Scientist: What surface of the target does this binder cover?

Colleague: A stretch of helices, strands and loops on MraZ, a transcriptional regulator from an Acidobacteriota bacterium, with both hydrophobic and charged side chains. Every structure and binding outcome here is computed by a model, not measured.

Scientist: The target sequence is: MLFGSFPVTIDEKFRLKIPAKFRRELPEAVYVTSDDGSCAHIYPMPVWERFAQKFLEPPRMDPAKQKYQEITSYYGLVTEMDPQGRVLIPHPLREDAELAGEVMVFGRQDHLVVWNNERIRKRLKESPLTNEDRERLAQLGF

The starting minibinder, 89 residues long, is our first baseline: GLRAAYKRLEKIAYEAGYEVVQLFFAGKLTYNEKVSEFVKVYFKASDVIFDAEKALNDPGVSEGKTKEIIDKAEETVELLEEKLAAVKA

Computed backbone of the complex, before any changes:
Amino acid sequence: MLFGSFPVTIDEKFRLKIPAKFRRELPEAVYVTSDDGSCAHIYPMPVWERFAQKFLEPPRMDPAKQKYQEITSYYGLVTEMDPQGRVLIPHPLREDAELAGEVMVFGRQDHLVVWNNERIRKRLKESPLTNEDRERLAQLGF
Amino acid sequence: GLRAAYKRLEKIAYEAGYEVVQLFFAGKLTYNEKVSEFVKVYFKASDVIFDAEKALNDPGVSEGKTKEIIDKAEETVELLEEKLAAVKA
Repeated sequence: MLFGSFPVTIDEKFRLKIPAKFRRELPEAVYVTSDDGSCAHIYPMPVWERFAQKFLEPPRMDPAKQKYQEITSYYGLVTEMDPQGRVLIPHPLREDAELAGEVMVFGRQDHLVVWNNERIRKRLKESPLTNEDRERLAQLGF
Repeated sequence: GLRAAYKRLEKIAYEAGYEVVQLFFAGKLTYNEKVSEFVKVYFKASDVIFDAEKALNDPGVSEGKTKEIIDKAEETVELLEEKLAAVKA
């Protein structure tokens, strides 16, 4: 299970070195993609393959599924970690998610999420827990 | 020249990578040794593209270095096409 966050620098060739703690729990083959261009998701290839079967399940022609498939294809790259544990960032994500230089790599149970450092800091600052969120968390036992 | 070789490699690499993604979404491909071989060449292509861009922006680059990068880019295009064909077979 993948938890925690680690600061990483993406090199000038747009390669991201996977933190050692995460590397031990990932297969070599990964699918790198995004839901909306805001951040990268790095899925173990087996996890992505199981998830992607849903695109083949009826209704195949659902407009939301087609749009989601288009987005995750546009940002997507089937790749492997190199011998130093580095993953290539897909070209569209370099610009759209600002995935260059300083980033934060988050563990999210079965995959990784990668945010530009300034972007995630801004997101967290601009979207604090609301009173509604706190009430819901209390209902859930937090 | 170098710019033409760079542009051709960049185009072929992007198109080949996208084709592999589309085969996965269509349910026509799962990860296998042929895909792994393609991915390794794709990674090499990314390095060669970087080297070519750097050389294009370096007025002091030697004629010998330029020829070396062109040869490598042309070789990499052929290898990408070969590995993509193997994936699709």

After F24->P, F25->L and A26->M, does the binder hold the target more or less avidly?

Colleague: Far less avidly, the model predicts, and it finds no reliable bound arrangement. In the baseline's first helix, F24 lies against target M45, E49 and V78, and F25 against a patch including target W48, F55 and S73. A26 only grazes the target. Losing both rings probably hurts, and proline may disrupt the helix, but these effects can't be separated.

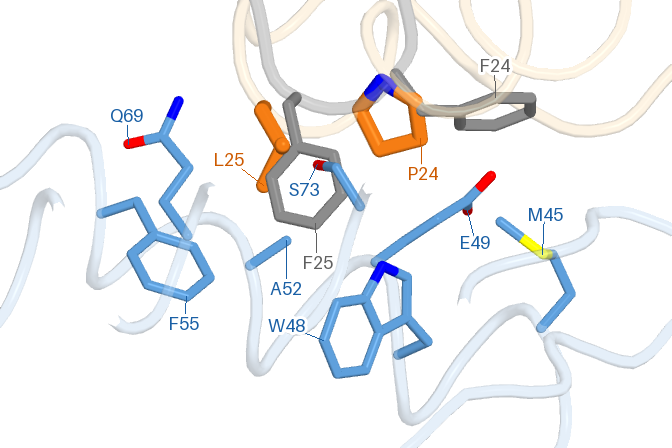
F25->L and F24->P beside target M45, W48, E49 and F55, with old side chains gray, new ones orange and target residues blue. Each close-up shows one of several predicted models, with close polar atoms joined by dashes; the text counts only contacts that most of the models share.

Scientist: Can I order F24->Q, D47->I and F50->M without worrying about losing binding?

Colleague: No, predicted binding drops steeply, again with no trustworthy placement. Glutamine puts a polar group on a largely hydrophobic patch. In the second helix, isoleucine can't form D47's salt bridges to target K13 and R15, and F50's ring leaves target E12 and K13. Any of these could contribute.

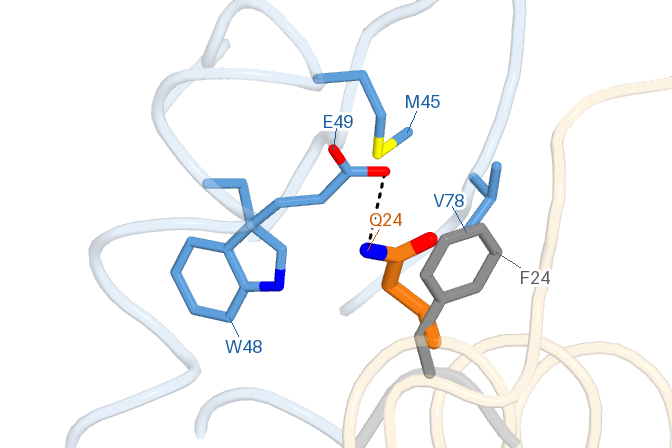
F24->Q with target M45, W48, E49 and V78.

Scientist: Does F43->M leave binding unchanged?

Colleague: No, predicted binding goes up, and this becomes the baseline. F43, in the second helix, rested on target R15 and D82, whereas M43 hydrogen-bonds to R15 through its backbone. A flexible side chain may let the helix settle better there than a rigid ring does.

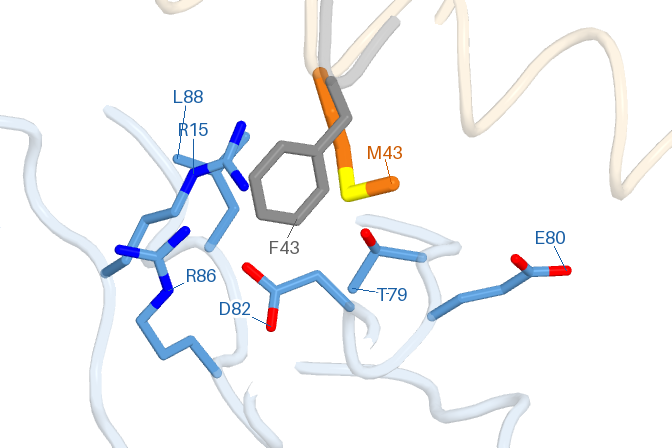
F43->M near target R15, T79, E80 and D82.

Scientist: Is binding lost with E74->D?

Colleague: No, it's predicted to be preserved, and the baseline stays. Neither acid makes steady target contact from this spot in the third helix.

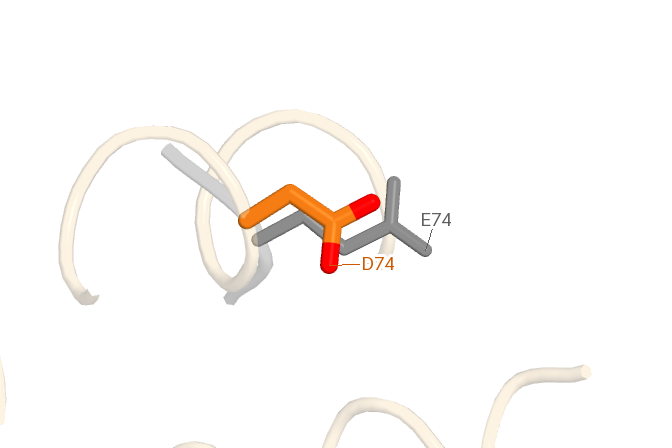
E74->D, with no target residue close enough to draw.

Scientist: Is the mutant with K40->A, M43->L, D47->P and F50->H a gain in affinity?

Colleague: No, computed affinity falls sharply. The salt bridges from K40 to target E80 and from D47 to target R15 disappear. L43 leans on target L88 in place of the backbone bond, H50 only brushes target E12, and binder V39 leaves target V78. Proline in mid-helix is a plausible culprit, though it isn't tested alone.

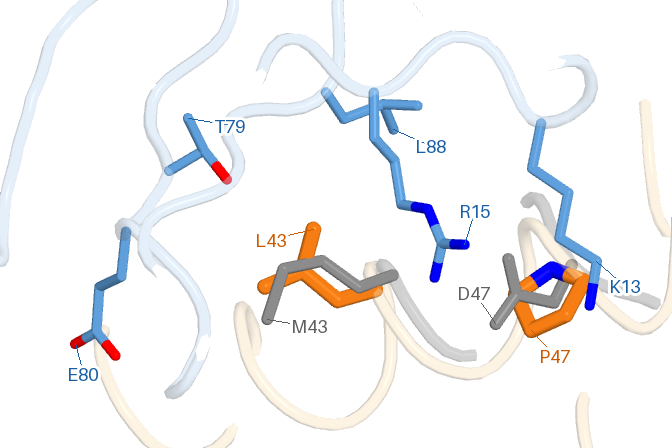
M43->L and D47->P with target K13, R15 and L88.

Scientist: Do E15->D, G17->A and E68->A leave binding intact?

Colleague: Yes, and they're predicted to improve it, so all three carry forward. Positions 15 and 68 have no steady target contact before or after. A17 newly grazes target L77, and binder Y18 regains its starting contact with target S73. Alanine may steady the first helix better than glycine, but the contacts explain little.

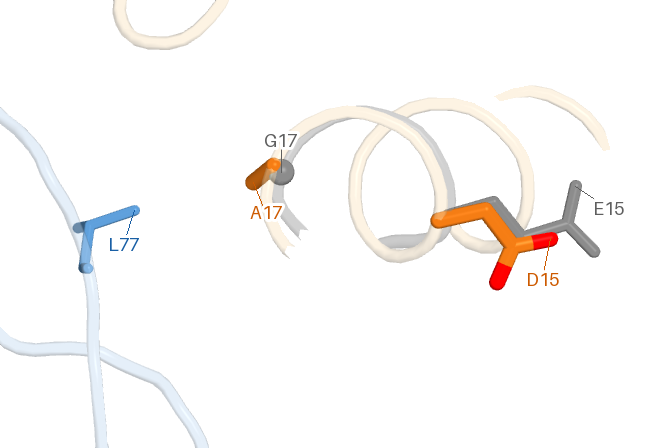
G17->A and E15->D with target L77.

Scientist: After Y31->R, is binding more or less avid?

Colleague: Much less avid, by prediction. The binder's Y31, in the loop between its first two helices, touches target A29, M45, V78 and E80, and hydrogen-bonds to E80 and, through its backbone, to target E49. Arginine keeps only A29. Binder V39 also loses target V78, and K40 its salt bridge. Despite the nearby acids, positive charge seems a poor substitute for the ring.

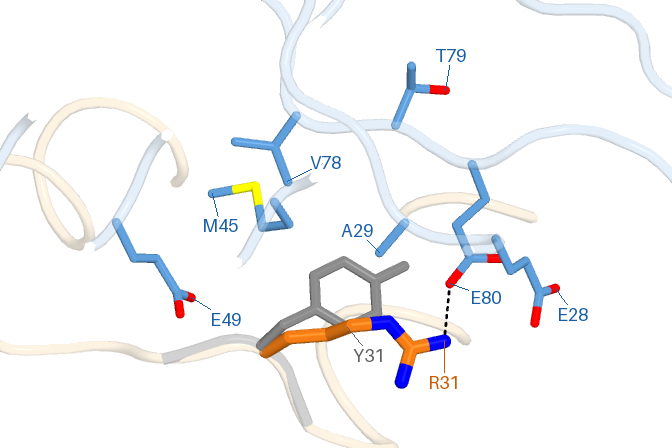
Y31->R among target A29, M45, E49, V78 and E80.

Scientist: Can I order E33->P, F50->V, E74->D and T76->L without risking binding?

Colleague: Yes, binding is expected to improve, and this mutant becomes the baseline. Only position 50 touches the target steadily, shifting from target E12 and K13 to K13 and F14, where a compact hydrophobic group may fit better. Binder Y14, T30 and D47 gain packing against target H91, E49 and K13, respectively, while K40's salt bridge goes. Proline may suit the start of the second helix, but no one replacement can take the credit.

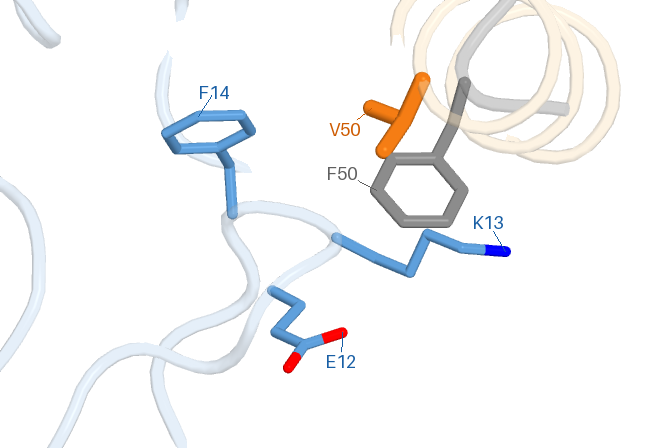
F50->V with target E12, K13 and F14.

Scientist: Does V39->Y leave binding unchanged?

Colleague: No, modelled binding goes down a long way. From the second helix, V39 fits against the target strand at V78, T79 and E80. Tyrosine touches target L77 and V78 instead, while binder V20 loses V78, and F24 and T30 lose target E49. The large ring probably wedges the partners apart.

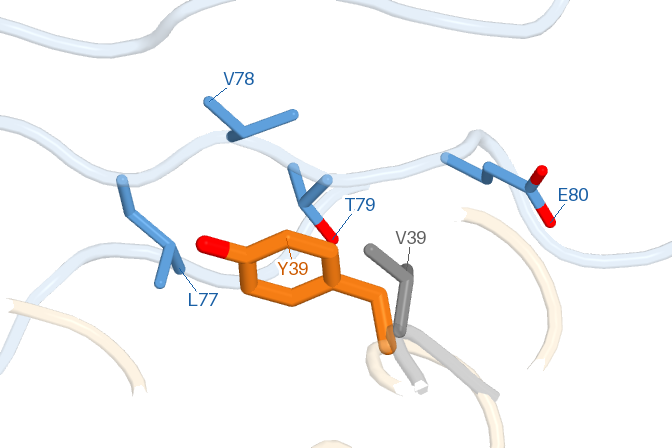
V39->Y against target L77, V78, T79 and E80.

Scientist: Is binding lost with F25->M?

Colleague: No, the model has it preserved, so the baseline stays. Methionine keeps the ring's contacts with target W48, F55, Q69, T72 and S73, and adds the target's own Y31. Hydrophobic bulk appears sufficient here.

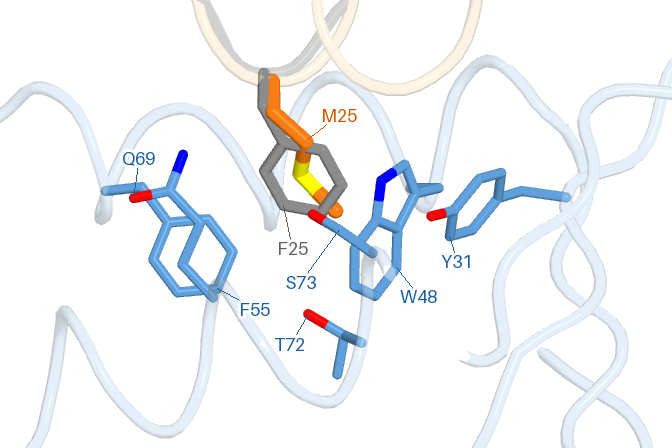
F25->M with target Y31, W48, F55, Q69, T72 and S73.

Scientist: Do Y14->D, Y31->R and Y42->R together raise affinity?

Colleague: No, they greatly reduce predicted affinity. Position 14 leaves target H91, position 31 loses all steady contact, and R42 merely skims target L88, where Y42 covered both it and L77. Binder K40 regains its salt bridge and F24 reaches target W48, evidently too little compensation. Y31->R alone was already very costly in the model, so the other replacements are hard to judge.

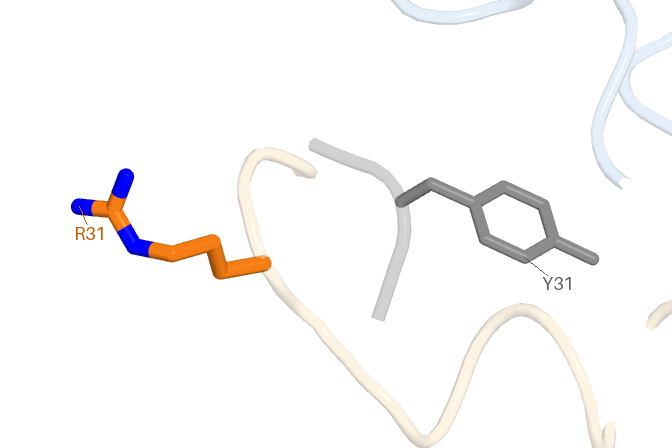
Y31->R, with the old binder laid onto the new pose and no target residue close enough to draw.

Scientist: Do Y6->K, A16->G, I49->M and E81->Q leave binding intact?

Colleague: Yes, essentially untouched in the prediction, and none is kept. They span all three helices, but none has steady target contact before or after.

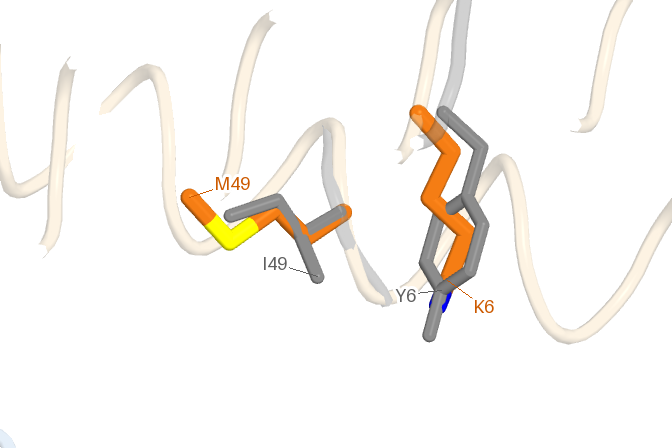
Y6->K and I49->M, with no target residue near enough to show.

Scientist: After Y14->R, A26->N, Y31->K and K54->H, is binding more or less avid?

Colleague: Far less, the model suggests. None of the new residues holds steady contact, so the binder's Y31 network goes, along with packing on target H91 and K54's salt bridge to target E12. Neighboring contacts reshuffle too. Lysine may share arginine's problem at 31, though it isn't isolated.

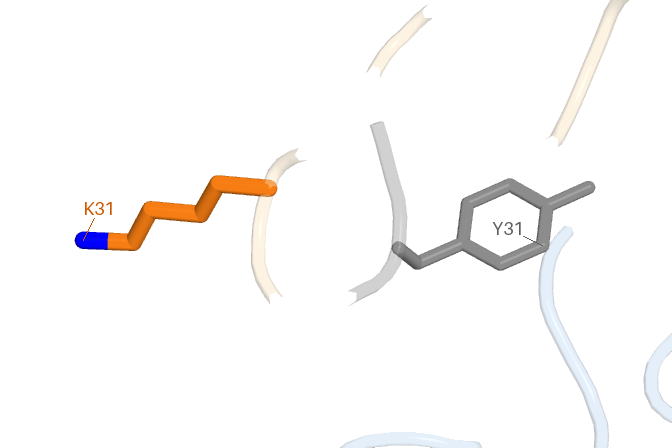
Y31->K, with the old binder overlaid on the new pose and no target residue close enough to draw.

Scientist: Can I order Y14->T, A26->F, G27->K and Y31->F without losing binding?

Colleague: No, predicted binding drops, though not drastically. F31 still touches target A29, V78 and E80, but loses M45 and the tyrosine's hydrogen bonds. T14 leaves target H91, and binder V39 leaves target V78. F26 just grazes target Q69, while K27, in the loop, bonds to target E49's backbone and rests on Q53 and L56. Keeping a ring at 31 may soften the loss, but the other replacements cloud that comparison.

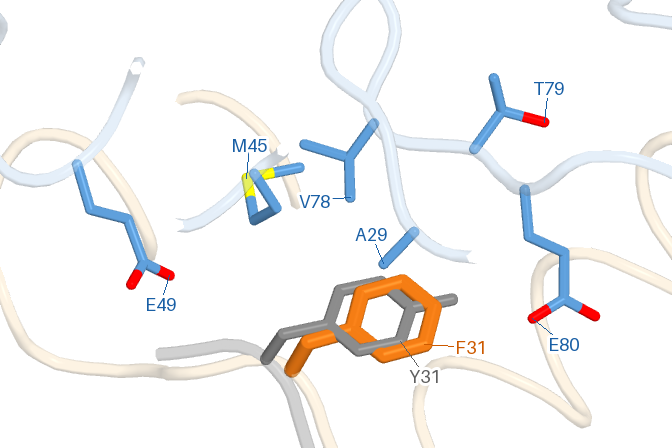
Y31->F with target A29, M45, E49, V78 and E80.

Scientist: Do F24->Y, S36->N and K54->I leave binding unchanged?

Colleague: No, computed binding goes down sharply. Y24 keeps the same partners, and N36 still hydrogen-bonds to target E80. However, I54 can't pair with target E12, and binder Y14 and Y31 lose their packing on target H91 and E80, though M43 gains some on target R15. The lost charge or an awkwardly placed hydroxyl might matter, but the contacts don't fully explain so large a drop.

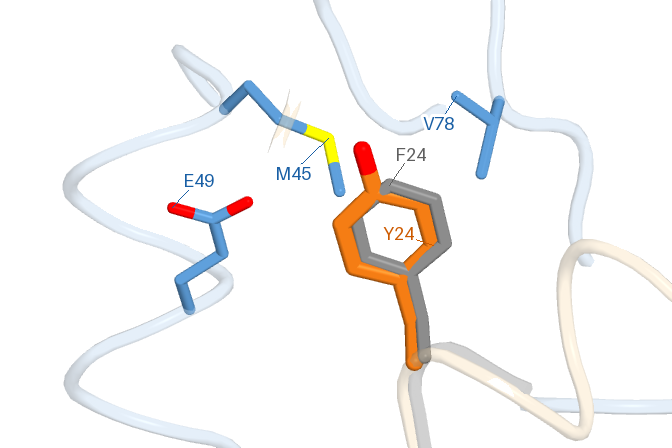
F24->Y beside target M45, E49 and V78.

Scientist: Is binding lost with E10->Q, Y18->G and M43->Q?

Colleague: No, it's expected to hold, and the baseline stays. Position 10 has no steady contact either way, and G18 gives up target S73. Q43 keeps the backbone bond to target R15 and adds hydrogen bonds to target T79 and E80's backbone. Gains and losses may cancel, or both may be minor.

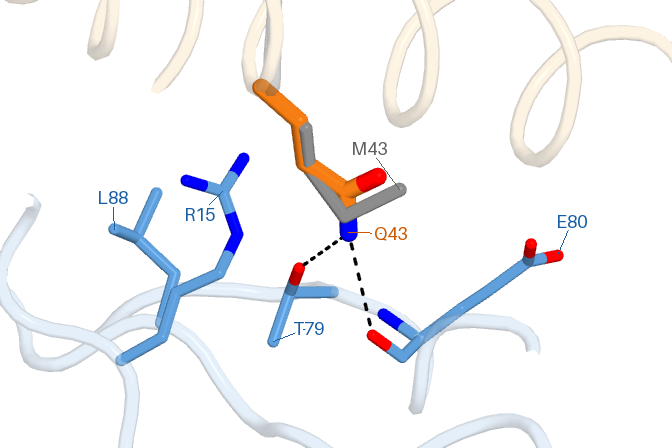
M43->Q with target R15, T79, E80 and L88.

Scientist: Which design comes out best?

Colleague: The one carrying E15->D, G17->A, E33->P, F43->M, F50->V, E68->A, E74->D and T76->L. It is predicted to bind far better than the start, with a confidently modelled interface. Its sequence is: GLRAAYKRLEKIAYDAAYEVVQLFFAGKLTYNPKVSEFVKVYMKASDVIVDAEKALNDPGVSEGKTKAIIDKADELVELLEEKLAAVKA

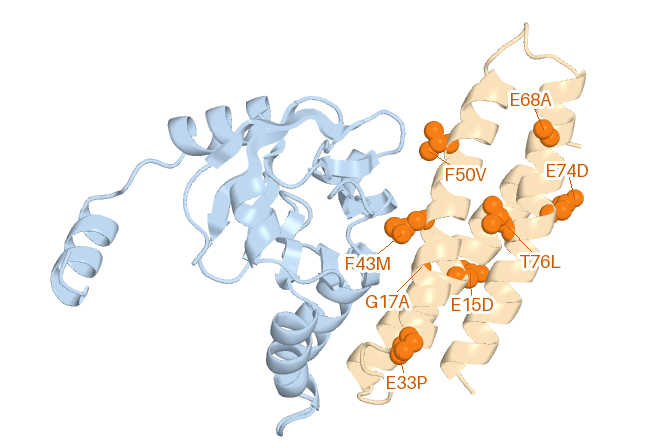
The final complex, with the target pale blue, the binder pale orange and side chains that differ from the start as orange spheres.

Scientist: So what does this target want from a binder?

Colleague: The predictions favor tyrosine at binder position 31, reaching target M45, V78 and E80, and a compact valine at 39 against the target strand. They favor hydrophobic bulk at 25, phenylalanine or methionine, and flexible methionine over phenylalanine at 43, where glutamine also seems tolerated.

On evidence from combined replacements only, they favor keeping binder F24 and Y42 on their hydrophobic patches, valine at 50, and complementary charges, with binder D47 facing target R15 and K54 facing target E12. They argue against positive charge at 31, a large ring at 39 and, less certainly, proline within the contacting stretches of helix.